Mutating an antibody Fv against 7,8-dihydroneopterin aldolase

The target was 7,8-dihydroneopterin aldolase from Muribaculaceae, or possibly one domain of it: MKLTVSVDRMRLFARHGVSGQERRTGNLFEVSLTVSCPGAIEGAEADDLAHTVSYADLTELIRSEMSVPSQLIEHVAWRIARRVVADFPAVDAGSVTVSKLTPPCGAEMAAASVTLRWP

The starting Fv had these heavy (HC) and light (LC) chains: VH: QVQLVESGPALVKPTQTLTLTCSFSGFSLSTSFAAVSWIRQPPGKALEWLALIFVDDEKGYSSSLKTRLTISKDTSKSQVVLTMTNMDPVDTATYYCARGLGFTLDGEEDFALWGRGTLVTVSS VL: QPVLTQPPSASGTPGQRVTISCSGSSSNLGRYNISWYQQVPGTAPKLLIYGNKKRPSGVPDRFSGSKSATSASLAISGLQSEDEADYYCAAFRLGGTIIFVFGGGTKLTVL

Co-folded model of the target and the binder:
């Protein structure tokens, strides 16, 4: 039996971008984070919050990391993954997608995205 | 083989600045979420964490010693440097550098690995 | 940031099971990763347990860790004379402000 916890397409305003102007003006982003928590089954069986991975904690983690500007959204994804692995030892695998909506480039597109999976 | 070695030992006078270098080999900070930490232990007393640094220059400091500590790295030399200002006799301790806090992206174990320690004595 | 309290000493005889506690000062240890270190006098500490209950390769399975909302424990089963050492718990959290603190240590004597 396997348990996953997800934050799906969390929308945030943030200041990531290669150019200084991009970082000053900001952009709208979406973040999706899914984590695998085999050890969390015990908490689900017992109705015990102390043994679960809280999606509220994942949401706060995402908000905190997205508030620190970076040049590359790859680096933001990397920082989110590092925080998950460090702070949630019950997690054995995960996937984070960071999407910059309406990216300021020469192409017409809805978003530019990076996905980091681990292991 | 993976190894960390602290500079020293050192004798420092009160008010002087301590600089310690951790030289490491057999691993890289760049791909493993590895951090290098400094920890100290006064004679006969408990371990006290001082600071850590990651490959992207994210740093953490002991809240009680934050104003006296600076941590930096030189990845080309495989070195991490700790600076501690305004040394006092109570800062006499063995100082350790250590790698990792037990996590990696690859699913490999990243064990805390400790240097042998270096004695820093602060006396007039 | 939490203050971690350990008993200053513990003892047992060979073959027994001994537990060493690590209590948080204020509130919920659930936010923190607990690790345990063994230190033989005159040597550097050695990691025994990380991520609350995980064992690094090379650490015997007679060492085990557990954590509740307010405390953590290291258990040593099948106690051996070489287990005589100082034992430290530590609490770590990377998110937000980085927190890393050690407990005061427990001197384990094997009788």

Numbering is sequential along each chain, and residues without an HC or LC label are the target's. All structures and binding outcomes here were computed, and none was measured in an assay.

The site was mostly helical. The HC loops covered H75, W78, A81, R82 and V85, with two acidic side chains converging on R82. The LC loops lay along R82, R83, A86 and D87 and reached P89 in the adjoining loop.

The first mutant changed HC F to Y at position 54 and HC D to S at position 56. The phenylalanine had rested on R82, while the aspartate paired with that arginine and touched H75 and W78. The mutant was predicted to bind far worse than the starting baseline. It had no reliable placement, so new contacts could not be read, though losing the salt bridge plausibly contributed.

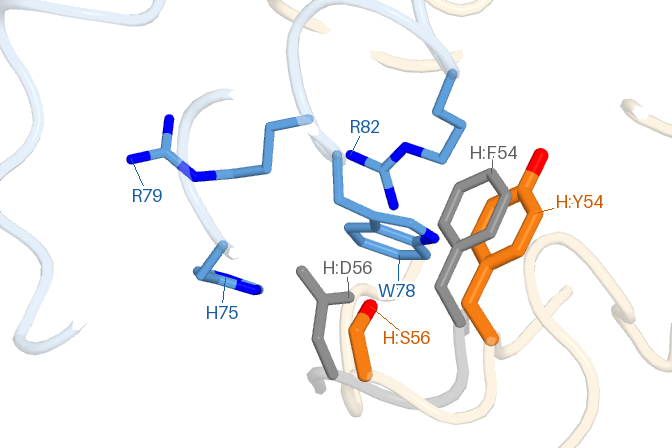
HC F to Y at position 54 and D to S at position 56, with old side chains gray, new ones orange, and target H75, W78, R79 and R82 blue. Each close-up shows one of several predicted models, with close polar atoms joined by dashes; the description keeps to bonds found in a majority of the models.

Next came LC N to S at position 28 and LC G to D at position 96. The asparagine had no lasting contact, and the glycine only grazed R83. This pair was predicted to improve binding and became the baseline. LC S28 still made no regular contact, but LC D96 formed a salt bridge with R83 and a hydrogen bond to S64. The carboxylate was the likelier contributor, although it was not tested alone.

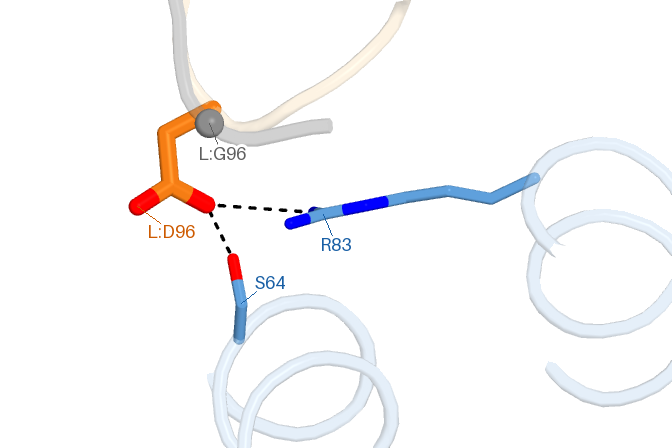
LC G to D at position 96, with S64 and R83.

HC F to Y at position 103 was combined with HC D to S at position 106. The ring had lain against V85 and A86, and the aspartate had no regular partner. The result was a poorer predicted binder. HC Y103 kept those contacts, HC S106 brushed P119, and HC L105 moved from V85 to W118. That shift may have outweighed the relief of LC R93 no longer lying near the like-charged R83.

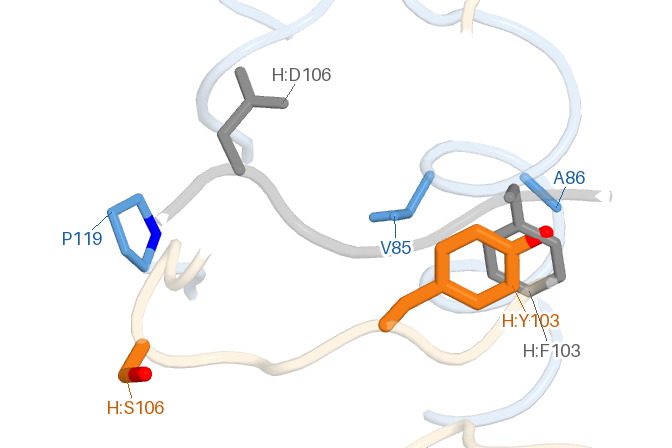
HC F to Y at position 103 and D to S at position 106, with V85, A86 and P119, the old binder superposed on the new pose.

Another mutant carried HC F to L at position 33 and HC F to Y at position 54. HC F33 had spanned W78, A81, R82 and V85, and HC F54 had touched R82. The mutations were predicted to be severely damaging. No dependable pose emerged, perhaps because both rings around R82 were altered at once.

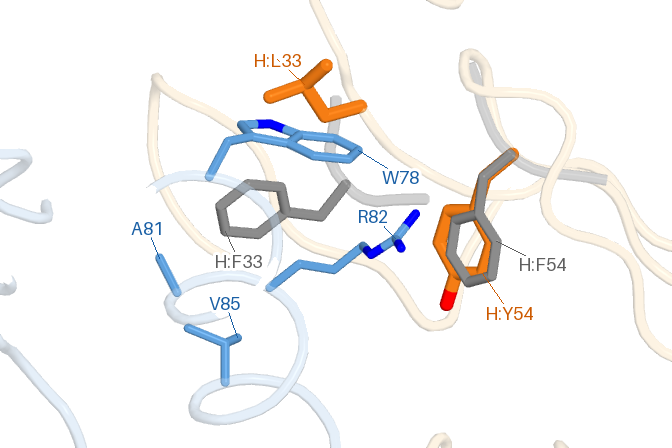
HC F to L at position 33 and F to Y at position 54, with W78, A81, R82 and V85.

HC A to P at position 35 came with HC E to L at position 58. The alanine had no consistent contact, whereas the glutamate formed a salt bridge with R82. The pair was predicted to be advantageous and was carried into the baseline. HC P35 did not engage the target, HC L58 only skimmed R82, and LC R93 no longer sat near R83. These contacts did not clearly explain the gain, though proline may have helped shape its loop.

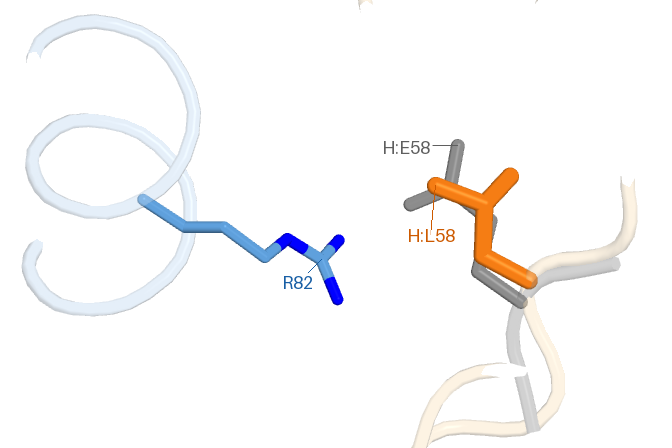
HC E to L at position 58, beside R82.

HC F to L at position 33 was then paired with LC L to F at position 94. HC F33 had covered W78, A81 and R82. LC L94 had touched R82, R83 and A86, with its backbone hydrogen-bonded to D87. Predicted binding was much worse. LC F94 preserved these contacts, while HC L33 lost A81. Poorer filling at one site or crowding at the other could have been responsible.

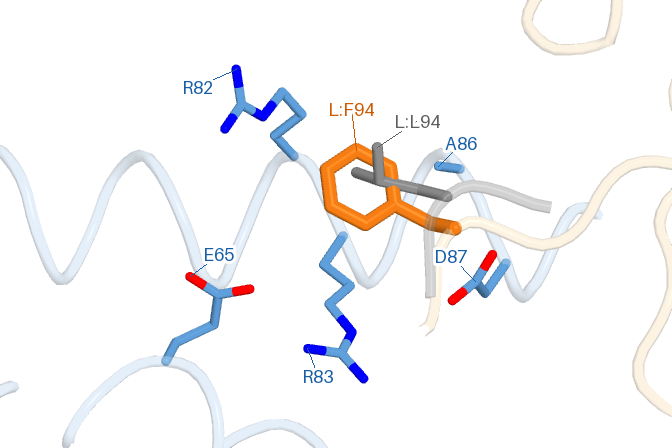
LC L to F at position 94, among E65, R82, R83, A86 and D87.

The next mutations were HC F to I at position 54, which had rested on R82, and LC D to E at position 96, which had linked S64 and R83. Together they were predicted to impair binding greatly, leaving the pose uncertain. Isoleucine lacks a flat face to lay against arginine, and glutamate may have carried its charge too far out.

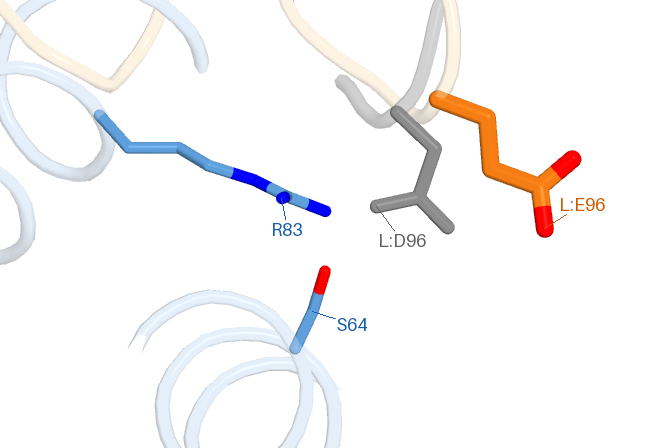
LC D to E at position 96, with S64 and R83, the mutant superposed on the earlier pose.

HC F to L at position 54 and HC D to G at position 56 replaced two partners of R82, the aspartate also a neighbor of H75 and W78. This mutant was a far poorer predicted binder and could not be placed with confidence. Removing both ring and carboxylate probably left R82 poorly accommodated.

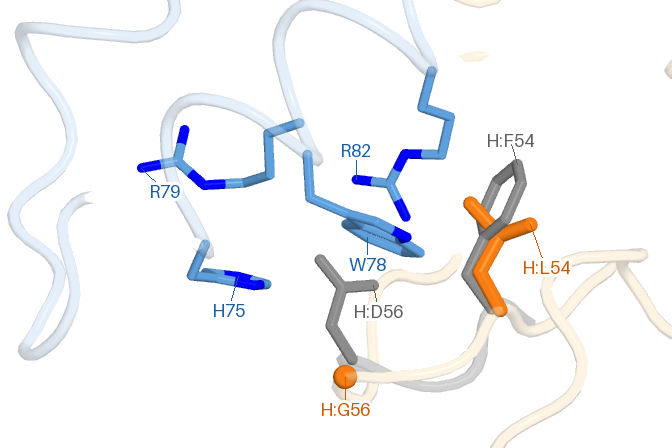
HC F to L at position 54 and D to G at position 56, with H75, W78, R79 and R82, the mutant superposed on the earlier pose.

HC F to Q at position 54 was tried with LC D to N at position 96. The ring had contacted R82, and the aspartate S64 and R83. The combination was predicted to be strongly deleterious, with no trustworthy pose. Amides can form hydrogen bonds, but presumably could not replace the aromatic surface and negative charge offered to the two arginines.

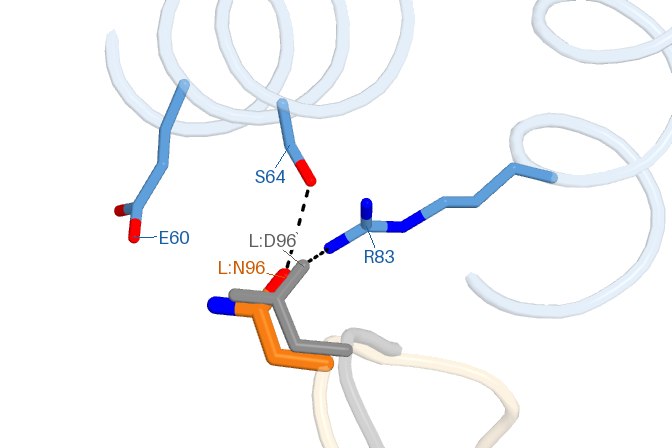
LC D to N at position 96, with E60, S64 and R83.

HC L to I at position 105 accompanied LC R to N at position 31. The leucine had leaned on V85, and the arginine formed a salt bridge with D57. The change was predicted to be roughly neutral, and the baseline was retained. HC I105 just reached V85 and LC N31 had no stable partner, suggesting that both original contacts were dispensable.

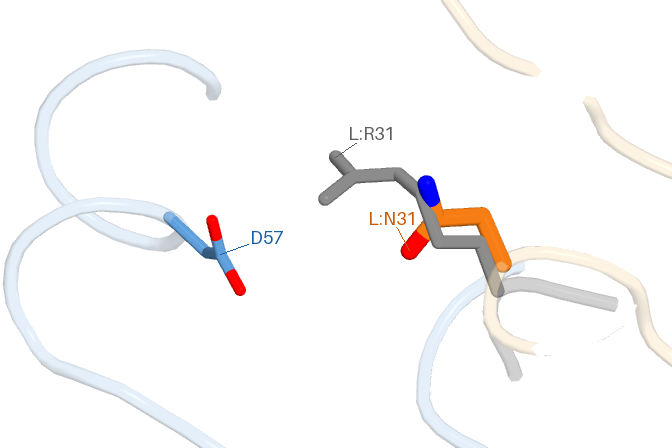
LC R to N at position 31, with D57.

The following mutant had HC D to L at position 56 and LC G to L at position 95. The aspartate had paired with R82 beside H75 and W78, and the glycine backbone had hydrogen-bonded to D87. It was predicted to bind much worse and gave no convincing pose. Lost charge pairing, added bulk in the LC loop, or both could account for this.

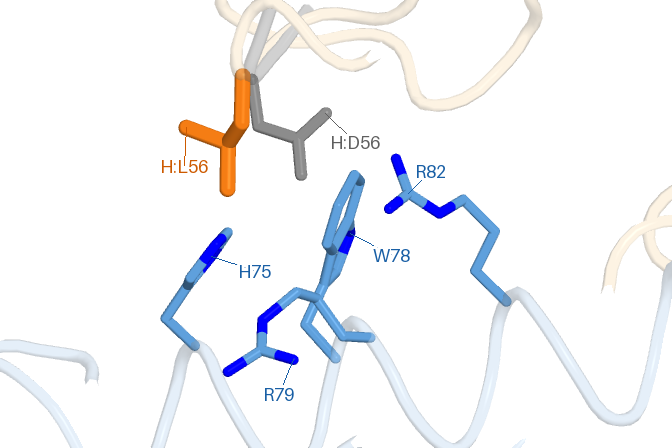
HC D to L at position 56, with H75, W78, R79 and R82, the mutant superposed on the earlier pose.

LC G to D at position 95 and LC D to Y at position 96 altered neighbors, the first bonded to D87 and the second to S64 and R83. They were predicted to be highly damaging. LC D95 took over the salt bridge to R83 but lost the backbone bond to D87, and LC Y96 only brushed S64 and R83. Pairing with R83 was apparently insufficient without the surrounding geometry.

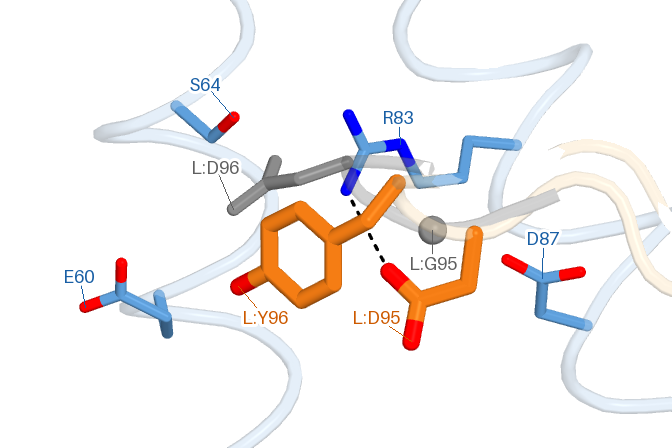
LC G to D at position 95 and D to Y at position 96, with E60, S64, R83 and D87.

HC D to S at position 106 was joined by LC D to S at position 96. Only the LC aspartate had regular partners, S64 and R83. The mutations were predicted to impair binding. HC S106 made no lasting contact and LC S96 scarcely reached R83, so the lost salt bridge and hydrogen bond were a likely cause. However, HC S106 had also appeared in an earlier poorer mutant.

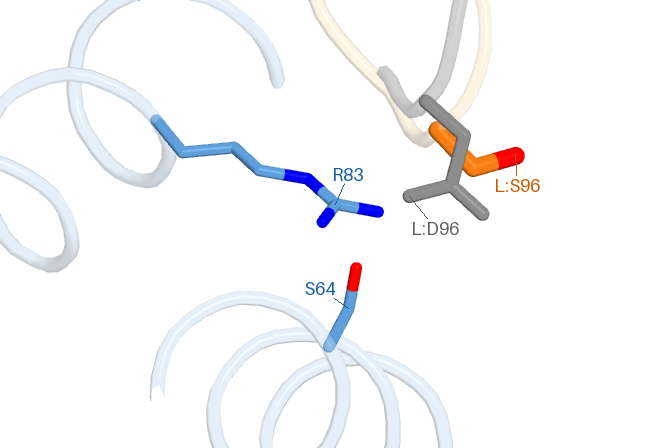
LC D to S at position 96, with S64 and R83.

HC F to Y at position 54 returned alongside LC G to Y at position 95. The old residues had touched R82 and hydrogen-bonded to D87, respectively. This was a poorer predicted binder. Both contacts survived, and LC Y95 settled against S64 and R83, but LC D96 lost its bonds to them and HC F103 lost contact with R82. The LC tyrosine seemed to have displaced the aspartate.

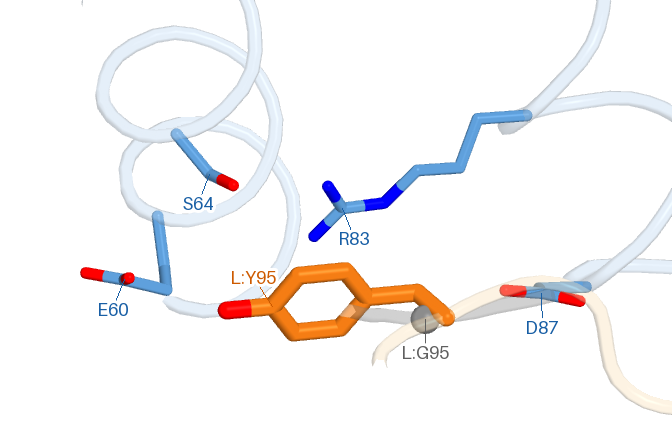
LC G to Y at position 95, with E60, S64, R83 and D87.

HC F to W at position 54 was made with HC E to G at position 109. The phenylalanine had lain on R82, while the glutamate had no persistent contact. The pair was predicted to be deleterious. HC W54 stayed on R82 and HC G109 remained unengaged, while HC L58 gained packing against R82 and HC L105 against W118. The contacts did not explain the loss.

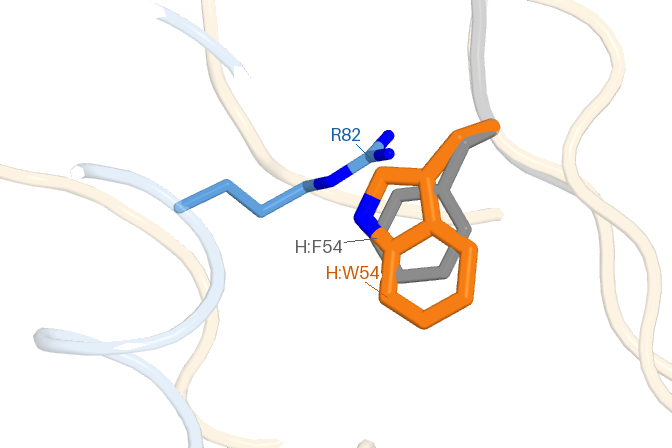
HC F to W at position 54, beside R82.

The best design carried LC N to S at position 28, LC G to D at position 96, HC A to P at position 35 and HC E to L at position 58. It was predicted to bind far better than the start, with moderate confidence in the modelled interface.

Its sequence was: VH: QVQLVESGPALVKPTQTLTLTCSFSGFSLSTSFAPVSWIRQPPGKALEWLALIFVDDLKGYSSSLKTRLTISKDTSKSQVVLTMTNMDPVDTATYYCARGLGFTLDGEEDFALWGRGTLVTVSS VL: QPVLTQPPSASGTPGQRVTISCSGSSSSLGRYNISWYQQVPGTAPKLLIYGNKKRPSGVPDRFSGSKSATSASLAISGLQSEDEADYYCAAFRLGDTIIFVFGGGTKLTVL

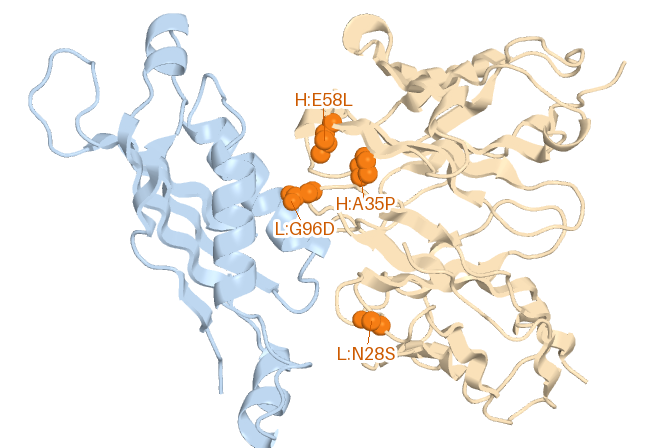
The final complex, with the target pale blue, the binder pale orange and side chains differing from the start as orange spheres.

Overall, the predictions favored a binder organized around R82 and R83. For R82, that meant phenylalanines at HC 33, 54 and 103, which between them also covered W78, A81, V85 and A86, and an aspartate at HC 56. A second acid at HC 58 was unnecessary, at least alongside HC P35. For R83, they favored leucine at LC 94, glycine at LC 95, both backbones bonded to D87, and a short carboxylate at LC 96 that also reached S64. HC 105 and LC 31 appeared more forgiving. Because mutations came in pairs, these individual preferences remain inferences, but the predictions argued against replacing those phenylalanines, removing either aspartate, or adding bulk at LC 94 to 96.